User: The target is a NIPSNAP domain-containing protein: MFYEIRTYRLKNGAIPAYLKVVEDEGIEIQKSHLGELVGYFFSEIGPINEIVHIWAFSSLDDRAERRARLMADPRWLSFLPKIRDLIEVAENKIMKPARFSPLM

The starting minibinder is: MERELREAIRQLEAEGMDAAAEDILRQLAQAIEENSGDEDSIVFAVSRVLVANIPKAARDPQVKRVAYRIADLLFPYSL

Predicted complex (target, then binder):
């Protein structure tokens, strides 16, 4: 299994607006293509205005195919501008689980 | 992003590709040219080319290499 961790720094005060539009318009489209959502988090303490969400893929081929389908969905492309304006920095990393990880 | 996609295509073309990989490179270049100046339209058109070529990428390592090189430029944009 591979895990993609996406981390966004949002504009000050943007977490409620971000979460609302993702919940209402984005997350079901995203899940329909990417498959397994591991978790979707926002900052409570520490660096404020931060979003982290994590997706599981069976292989890098699986990830590539699923992300291409997501980006080819006109509903997703219509949605993206609504969150793009709230995000100042977006980062991602692809990680493998250690042998002792509860996620495999 | 449009500049990086064009550069990636140019580099892949220079490496010498089989006919299937050259065909996909031509489809990608056409998608970019038809949508030049509009990043969202480029992302959409290029992603459709990638989806259309999933079966070929599964069977041909050069097609897969092209697809992955292009996907690495797009997927950060996908949010």
């Amino acid at each position: 299994m591979f895990y993609e961790i996406r981390t966004y720094r949002l504009k000050n005060g943007a977490i409620p607006a971000y979460l609302k539009v993702v919940e209402d318009e984005g997350i079901e489209i995203q899940k329909s293509h990417l498959g397994e959502l591991v978790g979707y988090f926002f900052s409570e303490i520490g660096p404020i205005n931060e979003i982290v969400h994590i997706w599981a893929f069976s292989s890098l081929d699986d990830r590539a195919e699923r992300r291409a389908r997501l980006m080819a969905d006109p509903r997703w492309l219509s949605f993206l501008p609504k969150i793009r304006d709230l995000i100042e920095v977006a980062e991602n990393k692809i990680m493998k689980p250690a042998r002792f990880s509860p996620l495999m | 992003m449009e500049r990086e996609l064009r550069e990636a295509i140019r580099q892949l073309e220079a490496e010498g590709m089989d006919a299937a990989a050259e065909d996909i490179l031509r489809q990608l270049a056409q998608a970019i040219e038809e949508n030049s100046g509009d990043e969202d339209s480029i992302v959409f058109a290029v992603s459709r080319v990638l989806v259309a070529n999933i079966p070929k990428a599964a069977r041909d390592p050069q097609v897969k290499r092209v697809a992955y090189r292009i996907a690495d430029l797009l997927f950060p944009y996908s949010l």

Reply: Every structure and outcome here is a prediction, with no binding measurement behind it.

User: What does the first step, K64I in binder helix 4, do?

Reply: The predicted effect is strongly negative, so the start remains the reference, the best design so far. Lys64 forms a salt bridge with target Asp61, which isoleucine cannot do. That loss may be responsible, though the variant cannot be placed reliably on the target.

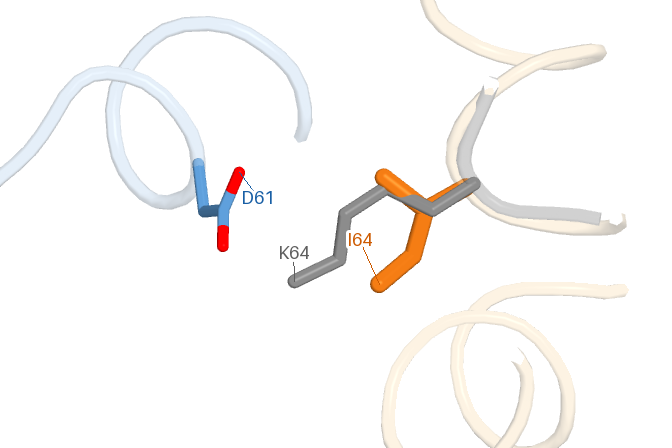
K64I beside target Asp61, with the old side chain gray, the new one orange and target residues blue. Throughout, dashed lines are the polar contacts of just the one model drawn; a bond that most other predictions lack is treated as absent in the text.

User: And S47F, in helix 3?

Reply: Its effect is strongly positive, and it becomes the reference. Ser47 rests against target Met71 and Ala72; phenylalanine keeps both and reaches Ala68, probably covering this nonpolar helical patch more fully. The backbone of binder Ser78 also gains a hydrogen bond to target Arg6.

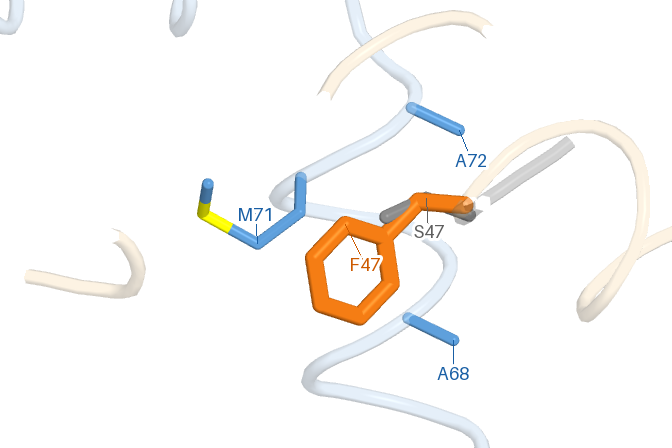
S47F with target Ala68, Met71 and Ala72.

User: What about R48Q next door?

Reply: The prediction is negative, so Arg48 stays. Arginine lies against target Ala72, which the shorter glutamine only grazes. A new contact between binder Phe44 and target Asp73 apparently does not compensate.

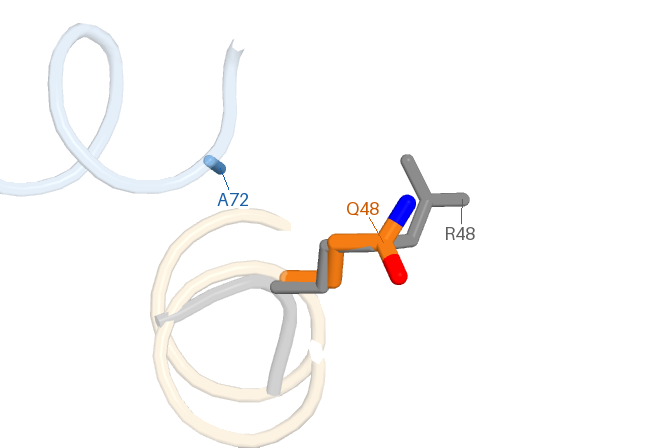
R48Q beside target Ala72.

User: How does A58R, further along helix 3, fare?

Reply: This step is positive and is carried forward. Alanine has no consistent target contact, while arginine reaches target Glu65 to form a salt bridge. That attraction seems to outweigh having the target's like-charged Arg69 nearby.

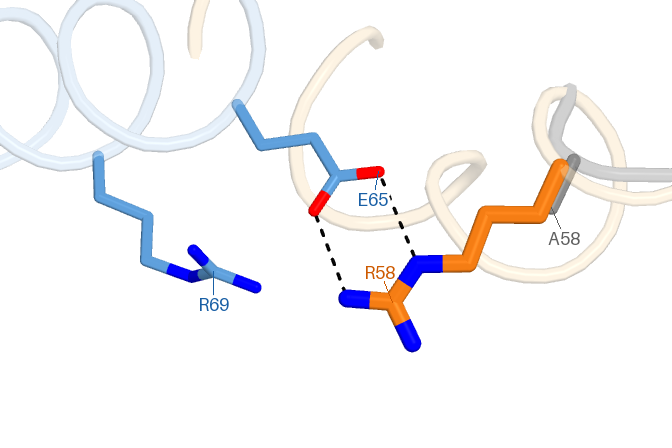
A58R with target Glu65 and Arg69.

User: What happens with F47S?

Reply: Returning to serine has a large negative effect, so Phe47 stays. The contact with target Ala68 disappears, again suggesting that coverage matters. Binder Tyr68, Phe75 and Ser78 also lose contacts, although Leu79 gains a backbone hydrogen bond to target Gln30.

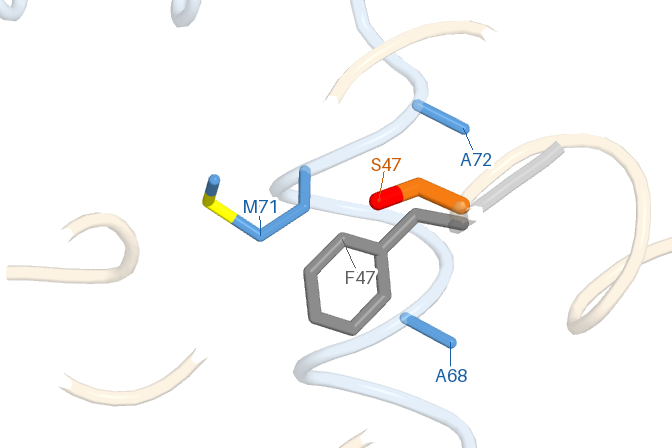
F47S with target Ala68, Met71 and Ala72.

User: And Y68H in helix 4?

Reply: It comes out negative and is dropped. Tyr68 hydrogen-bonds to target Asp61 and to the backbone of Leu60 and Asp61, while leaning on Ala64. Histidine only brushes Asp61 and Ala64, and is probably too short to stand in for the tyrosine hydroxyl.

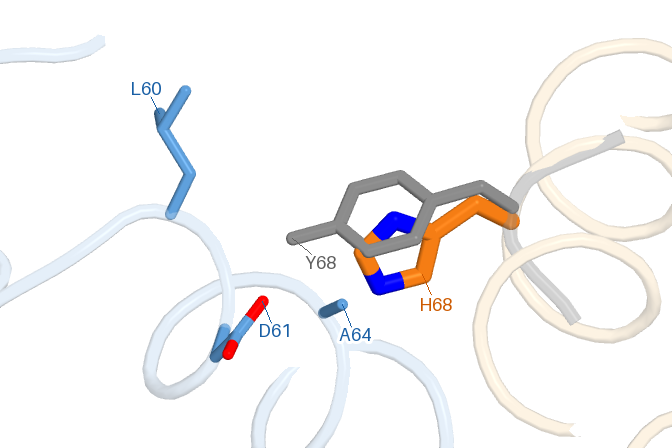
Y68H with target Leu60, Asp61 and Ala64.

User: What does F47Y do?

Reply: The predicted effect is neutral, and the reference keeps Phe47. Both rings cover target Ala68, Met71 and Ala72, so the hydroxyl seems to add little. Binder Phe75 loses its contact with target Glu91 at no evident cost.

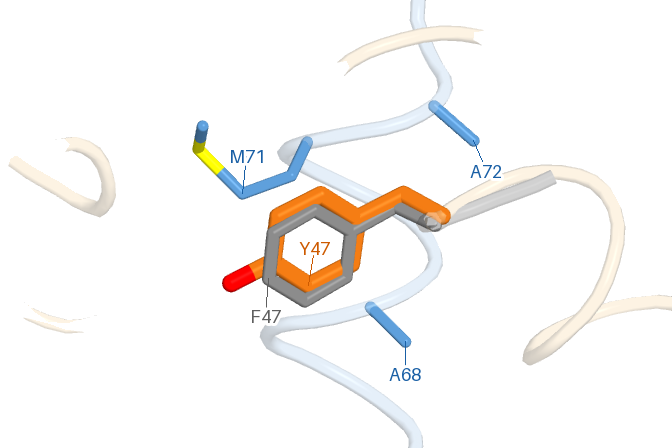
F47Y with target Ala68, Met71 and Ala72.

User: How about Y77V in helix 4?

Reply: This mutation is strongly negative, so Tyr77 stays. No dependable bound arrangement emerges for the variant. Tyrosine only skims target Met71 and Leu80, so its contacts do not explain such a large loss.

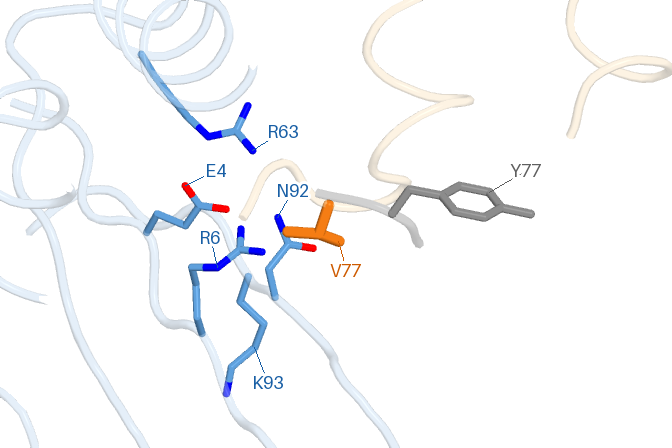
Y77V laid onto the reference pose, with target Glu4, Arg6, Arg63, Asn92 and Lys93.

User: And L79H, at the tip of the binder's tail?

Reply: The result is strongly negative, and Leu79 is kept. Leucine nestles among target Tyr8, Leu80, Ile83, Arg84 and Ile87, with its backbone bonded to Arg67. A polar ring plausibly suits this largely hydrophobic pocket poorly, but the variant's placement is too uncertain to show how.

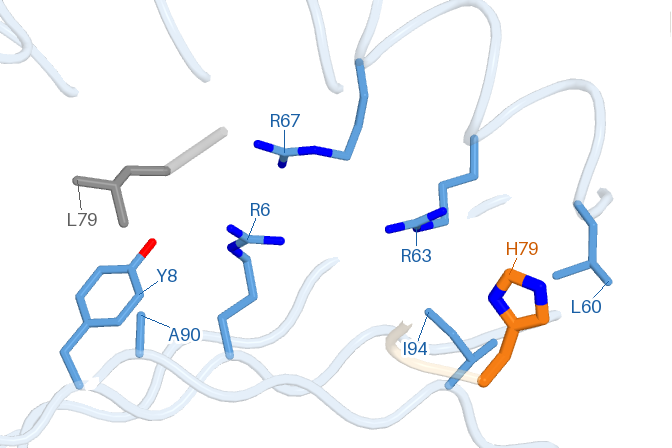
L79H laid onto the reference pose, with target residues including Arg6, Tyr8 and Arg67.

User: What comes of F47A?

Reply: A negative effect, leaving the reference unchanged. Like serine, alanine touches target Met71 and Ala72 but misses Ala68. Binder Lys64 and Tyr68 lose contacts, while Tyr77 and Leu79 gain some. The penalty is milder than for serine, perhaps because alanine is nonpolar and favors helices.

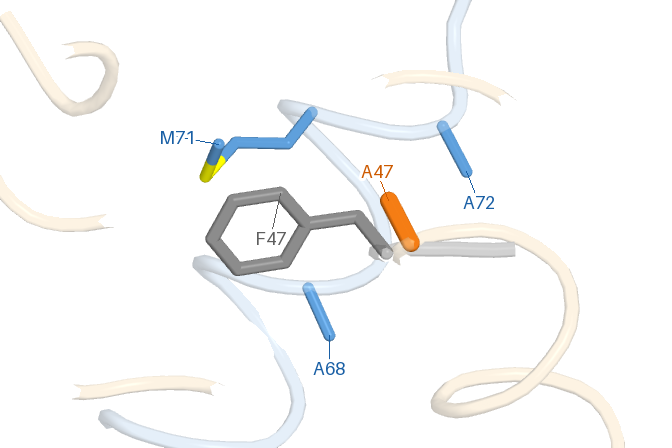
F47A with target Ala68, Met71 and Ala72.

User: What about F75E in helix 4?

Reply: The predicted effect is positive, making this the new reference. Phenylalanine lies against target Glu91 and Asn92. Glutamate instead hydrogen-bonds to Asn92 and forms salt bridges with target Arg6 and Arg63, despite the like charge of nearby Glu4. A polar side chain seems better matched to this charged surface. The backbone of binder Leu79 also gains a hydrogen bond to target Tyr8.

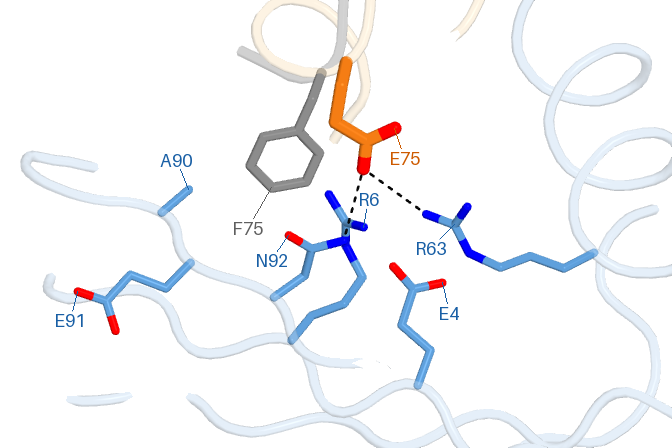
F75E with target Glu4, Arg6, Arg63, Ala90, Glu91 and Asn92.

User: And S78N in the tail loop?

Reply: It is essentially neutral, so Ser78 stays. Serine already hydrogen-bonds to target Arg67, touches Met71 and bonds through its backbone to Arg6. Asparagine engages Arg67 more extensively, but binder Leu79 loses touch with target Ile83, possibly cancelling the gain.

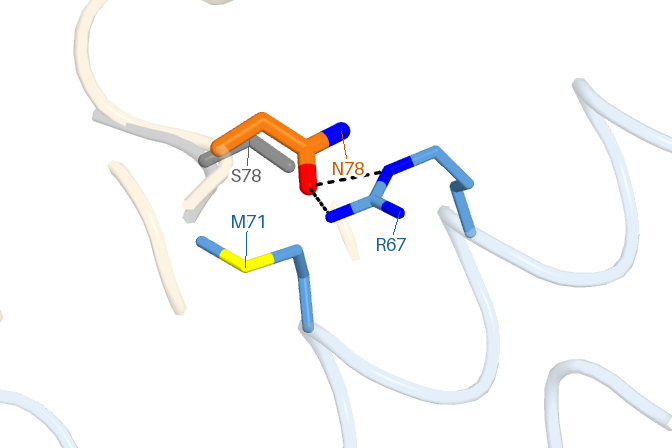
S78N with target Arg67 and Met71.

User: How does S78D compare with the reference?

Reply: It is also neutral and is not adopted. Aspartate replaces serine's hydrogen bond to target Arg67 with a salt bridge and packing, while binder Leu79 again loses target Ile83. An added charge pair need not improve a design.

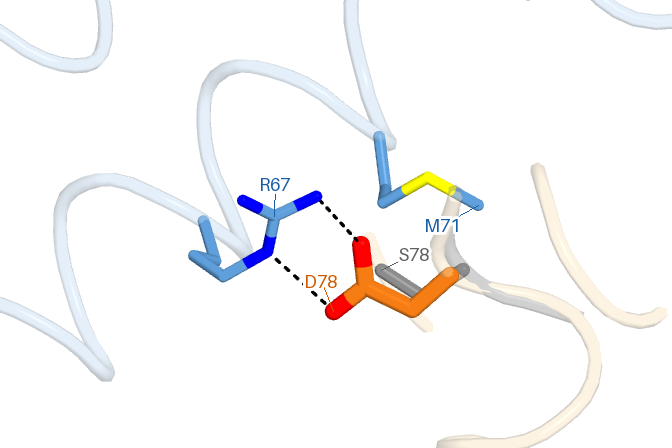
S78D with target Arg67 and Met71.

User: What does L79G do?

Reply: The effect is negative, so leucine remains. Glycine makes backbone hydrogen bonds to target Arg6, Tyr8 and Arg67 but leaves the hydrophobic pocket empty, and binder Ser78 loses its bond to target Arg6. Backbone bonding apparently cannot replace the packing, though having no side chain costs less than histidine does.

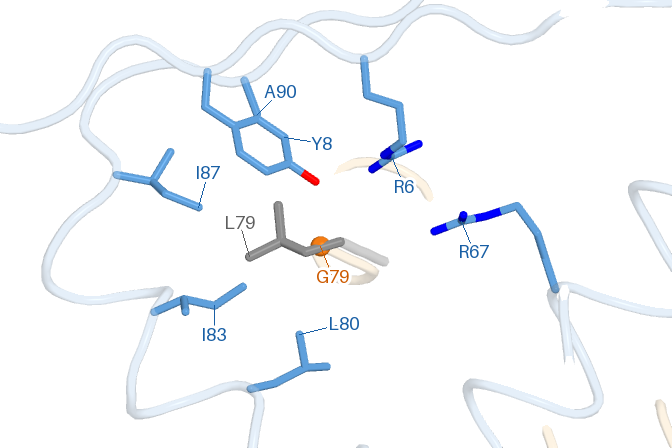
L79G with target residues including Arg6, Tyr8, Arg67, Leu80, Ile83 and Ile87.

User: And F44L in helix 3?

Reply: The prediction is neutral, and Phe44 stays. Leucine covers the same target residues, Ala72, Pro74 and Leu77, suggesting that a ring is optional here. Elsewhere, binder Tyr77 gains a backbone hydrogen bond to target Arg84, while Leu79 loses its own to target Tyr8.

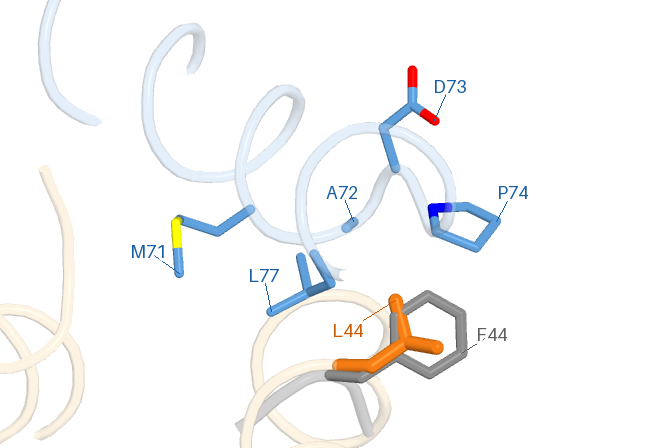
F44L with target Met71, Ala72, Asp73, Pro74 and Leu77.

User: What about F44Y?

Reply: Its effect is negligible, so the reference holds. Tyrosine also sits against target Ala72, Pro74 and Leu77, and its hydroxyl finds no new partner.

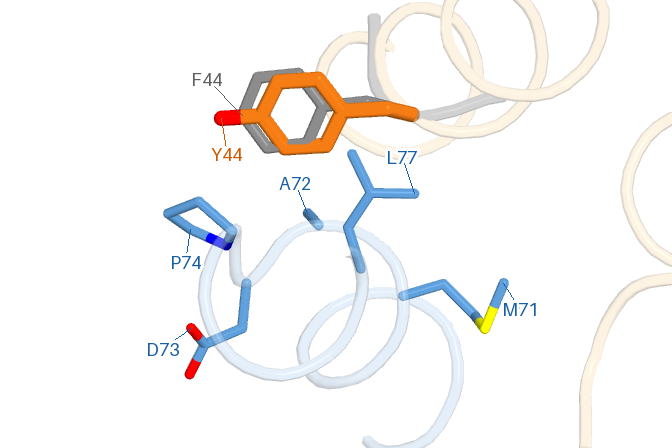
F44Y with target Met71, Ala72, Asp73, Pro74 and Leu77.

User: How does R58Y fare?

Reply: This step is negative, and Arg58 is retained. The salt bridge to target Glu65 becomes a hydrogen bond, and binder Lys64 loses its packing against target Asp61. Positive charge therefore seems more useful here than reach alone.

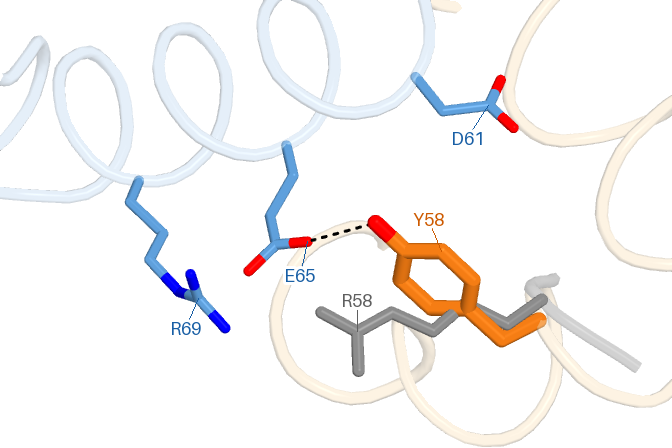
R58Y with target Asp61, Glu65 and Arg69.

User: And Y77W?

Reply: The outcome is neutral, leaving Tyr77 in place. Tryptophan, like tyrosine, makes only glancing contact with target Met71 and Leu80. Given the valine result, a large aromatic residue may support the binder's own shape, though the contacts cannot establish that.

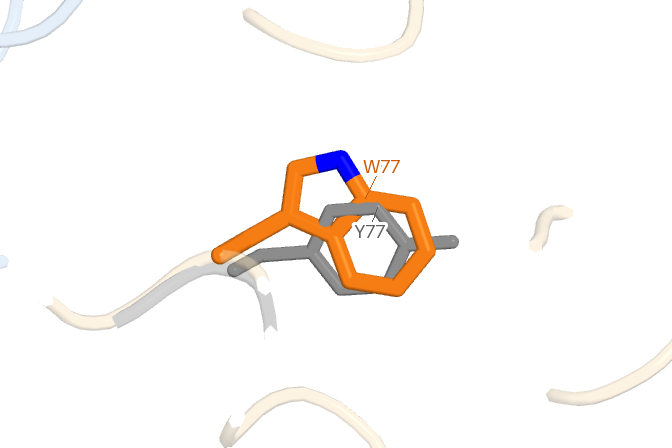
Y77W, with no target residue close enough to be drawn.

User: What happens with E75Q?

Reply: The predicted effect is neutral, and Glu75 stays. Glutamine keeps the hydrogen bond to target Asn92 but gives up both the salt bridges to Arg6 and Arg63 and the repulsion from Glu4. Binder Leu79 also loses its backbone bond to target Tyr8. The advantage over phenylalanine may thus owe more to polarity and hydrogen bonding than to charge.

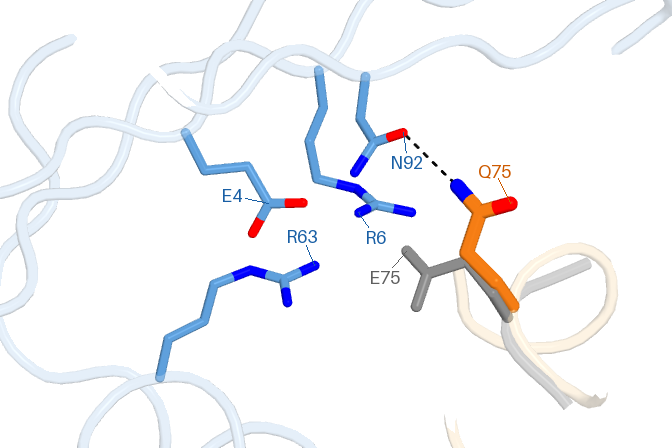
E75Q with target Glu4, Arg6, Arg63 and Asn92.

User: Which design is best overall?

Reply: The one carrying S47F, A58R and F75E, which ranks far above the start and has a confidently predicted interface: MERELREAIRQLEAEGMDAAAEDILRQLAQAIEENSGDEDSIVFAVFRVLVANIPKARRDPQVKRVAYRIADLLEPYSL

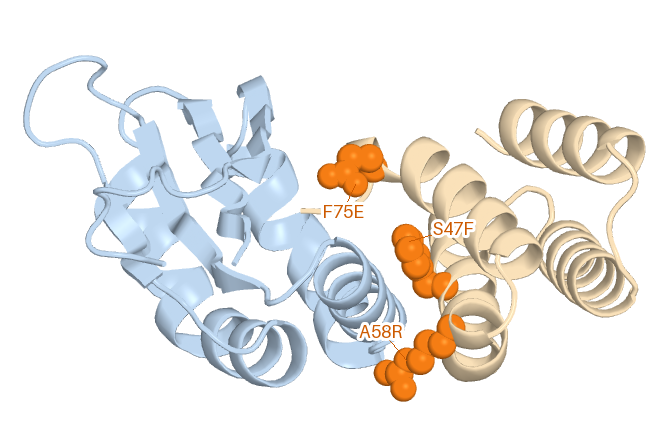
The final complex, with the target pale blue, the binder pale orange and the side chains that differ from the start as orange spheres.

User: What does this target want from a binder?

Reply: The predictions favor an aromatic ring at binder position 47, spanning target Ala68, Met71 and Ala72, and leucine at 79, filling the pocket around target Tyr8, Leu80, Ile83 and Ile87. Around these anchors they favor Arg58 facing target Glu65, Lys64 and Tyr68 engaging target Asp61, and glutamate or glutamine at 75 bonding to target Asn92. They also prefer arginine at 48 and a large aromatic at 77, although the latter's role is unexplained.

There is more freedom at binder position 44, which accepts phenylalanine, leucine or tyrosine, and at 78, which accepts serine, asparagine or aspartate. The predictions argue against small residues at 47, histidine or glycine at 79, valine at 77, shorter side chains at 48 or 68, and removing the positive charge at 58 or 64.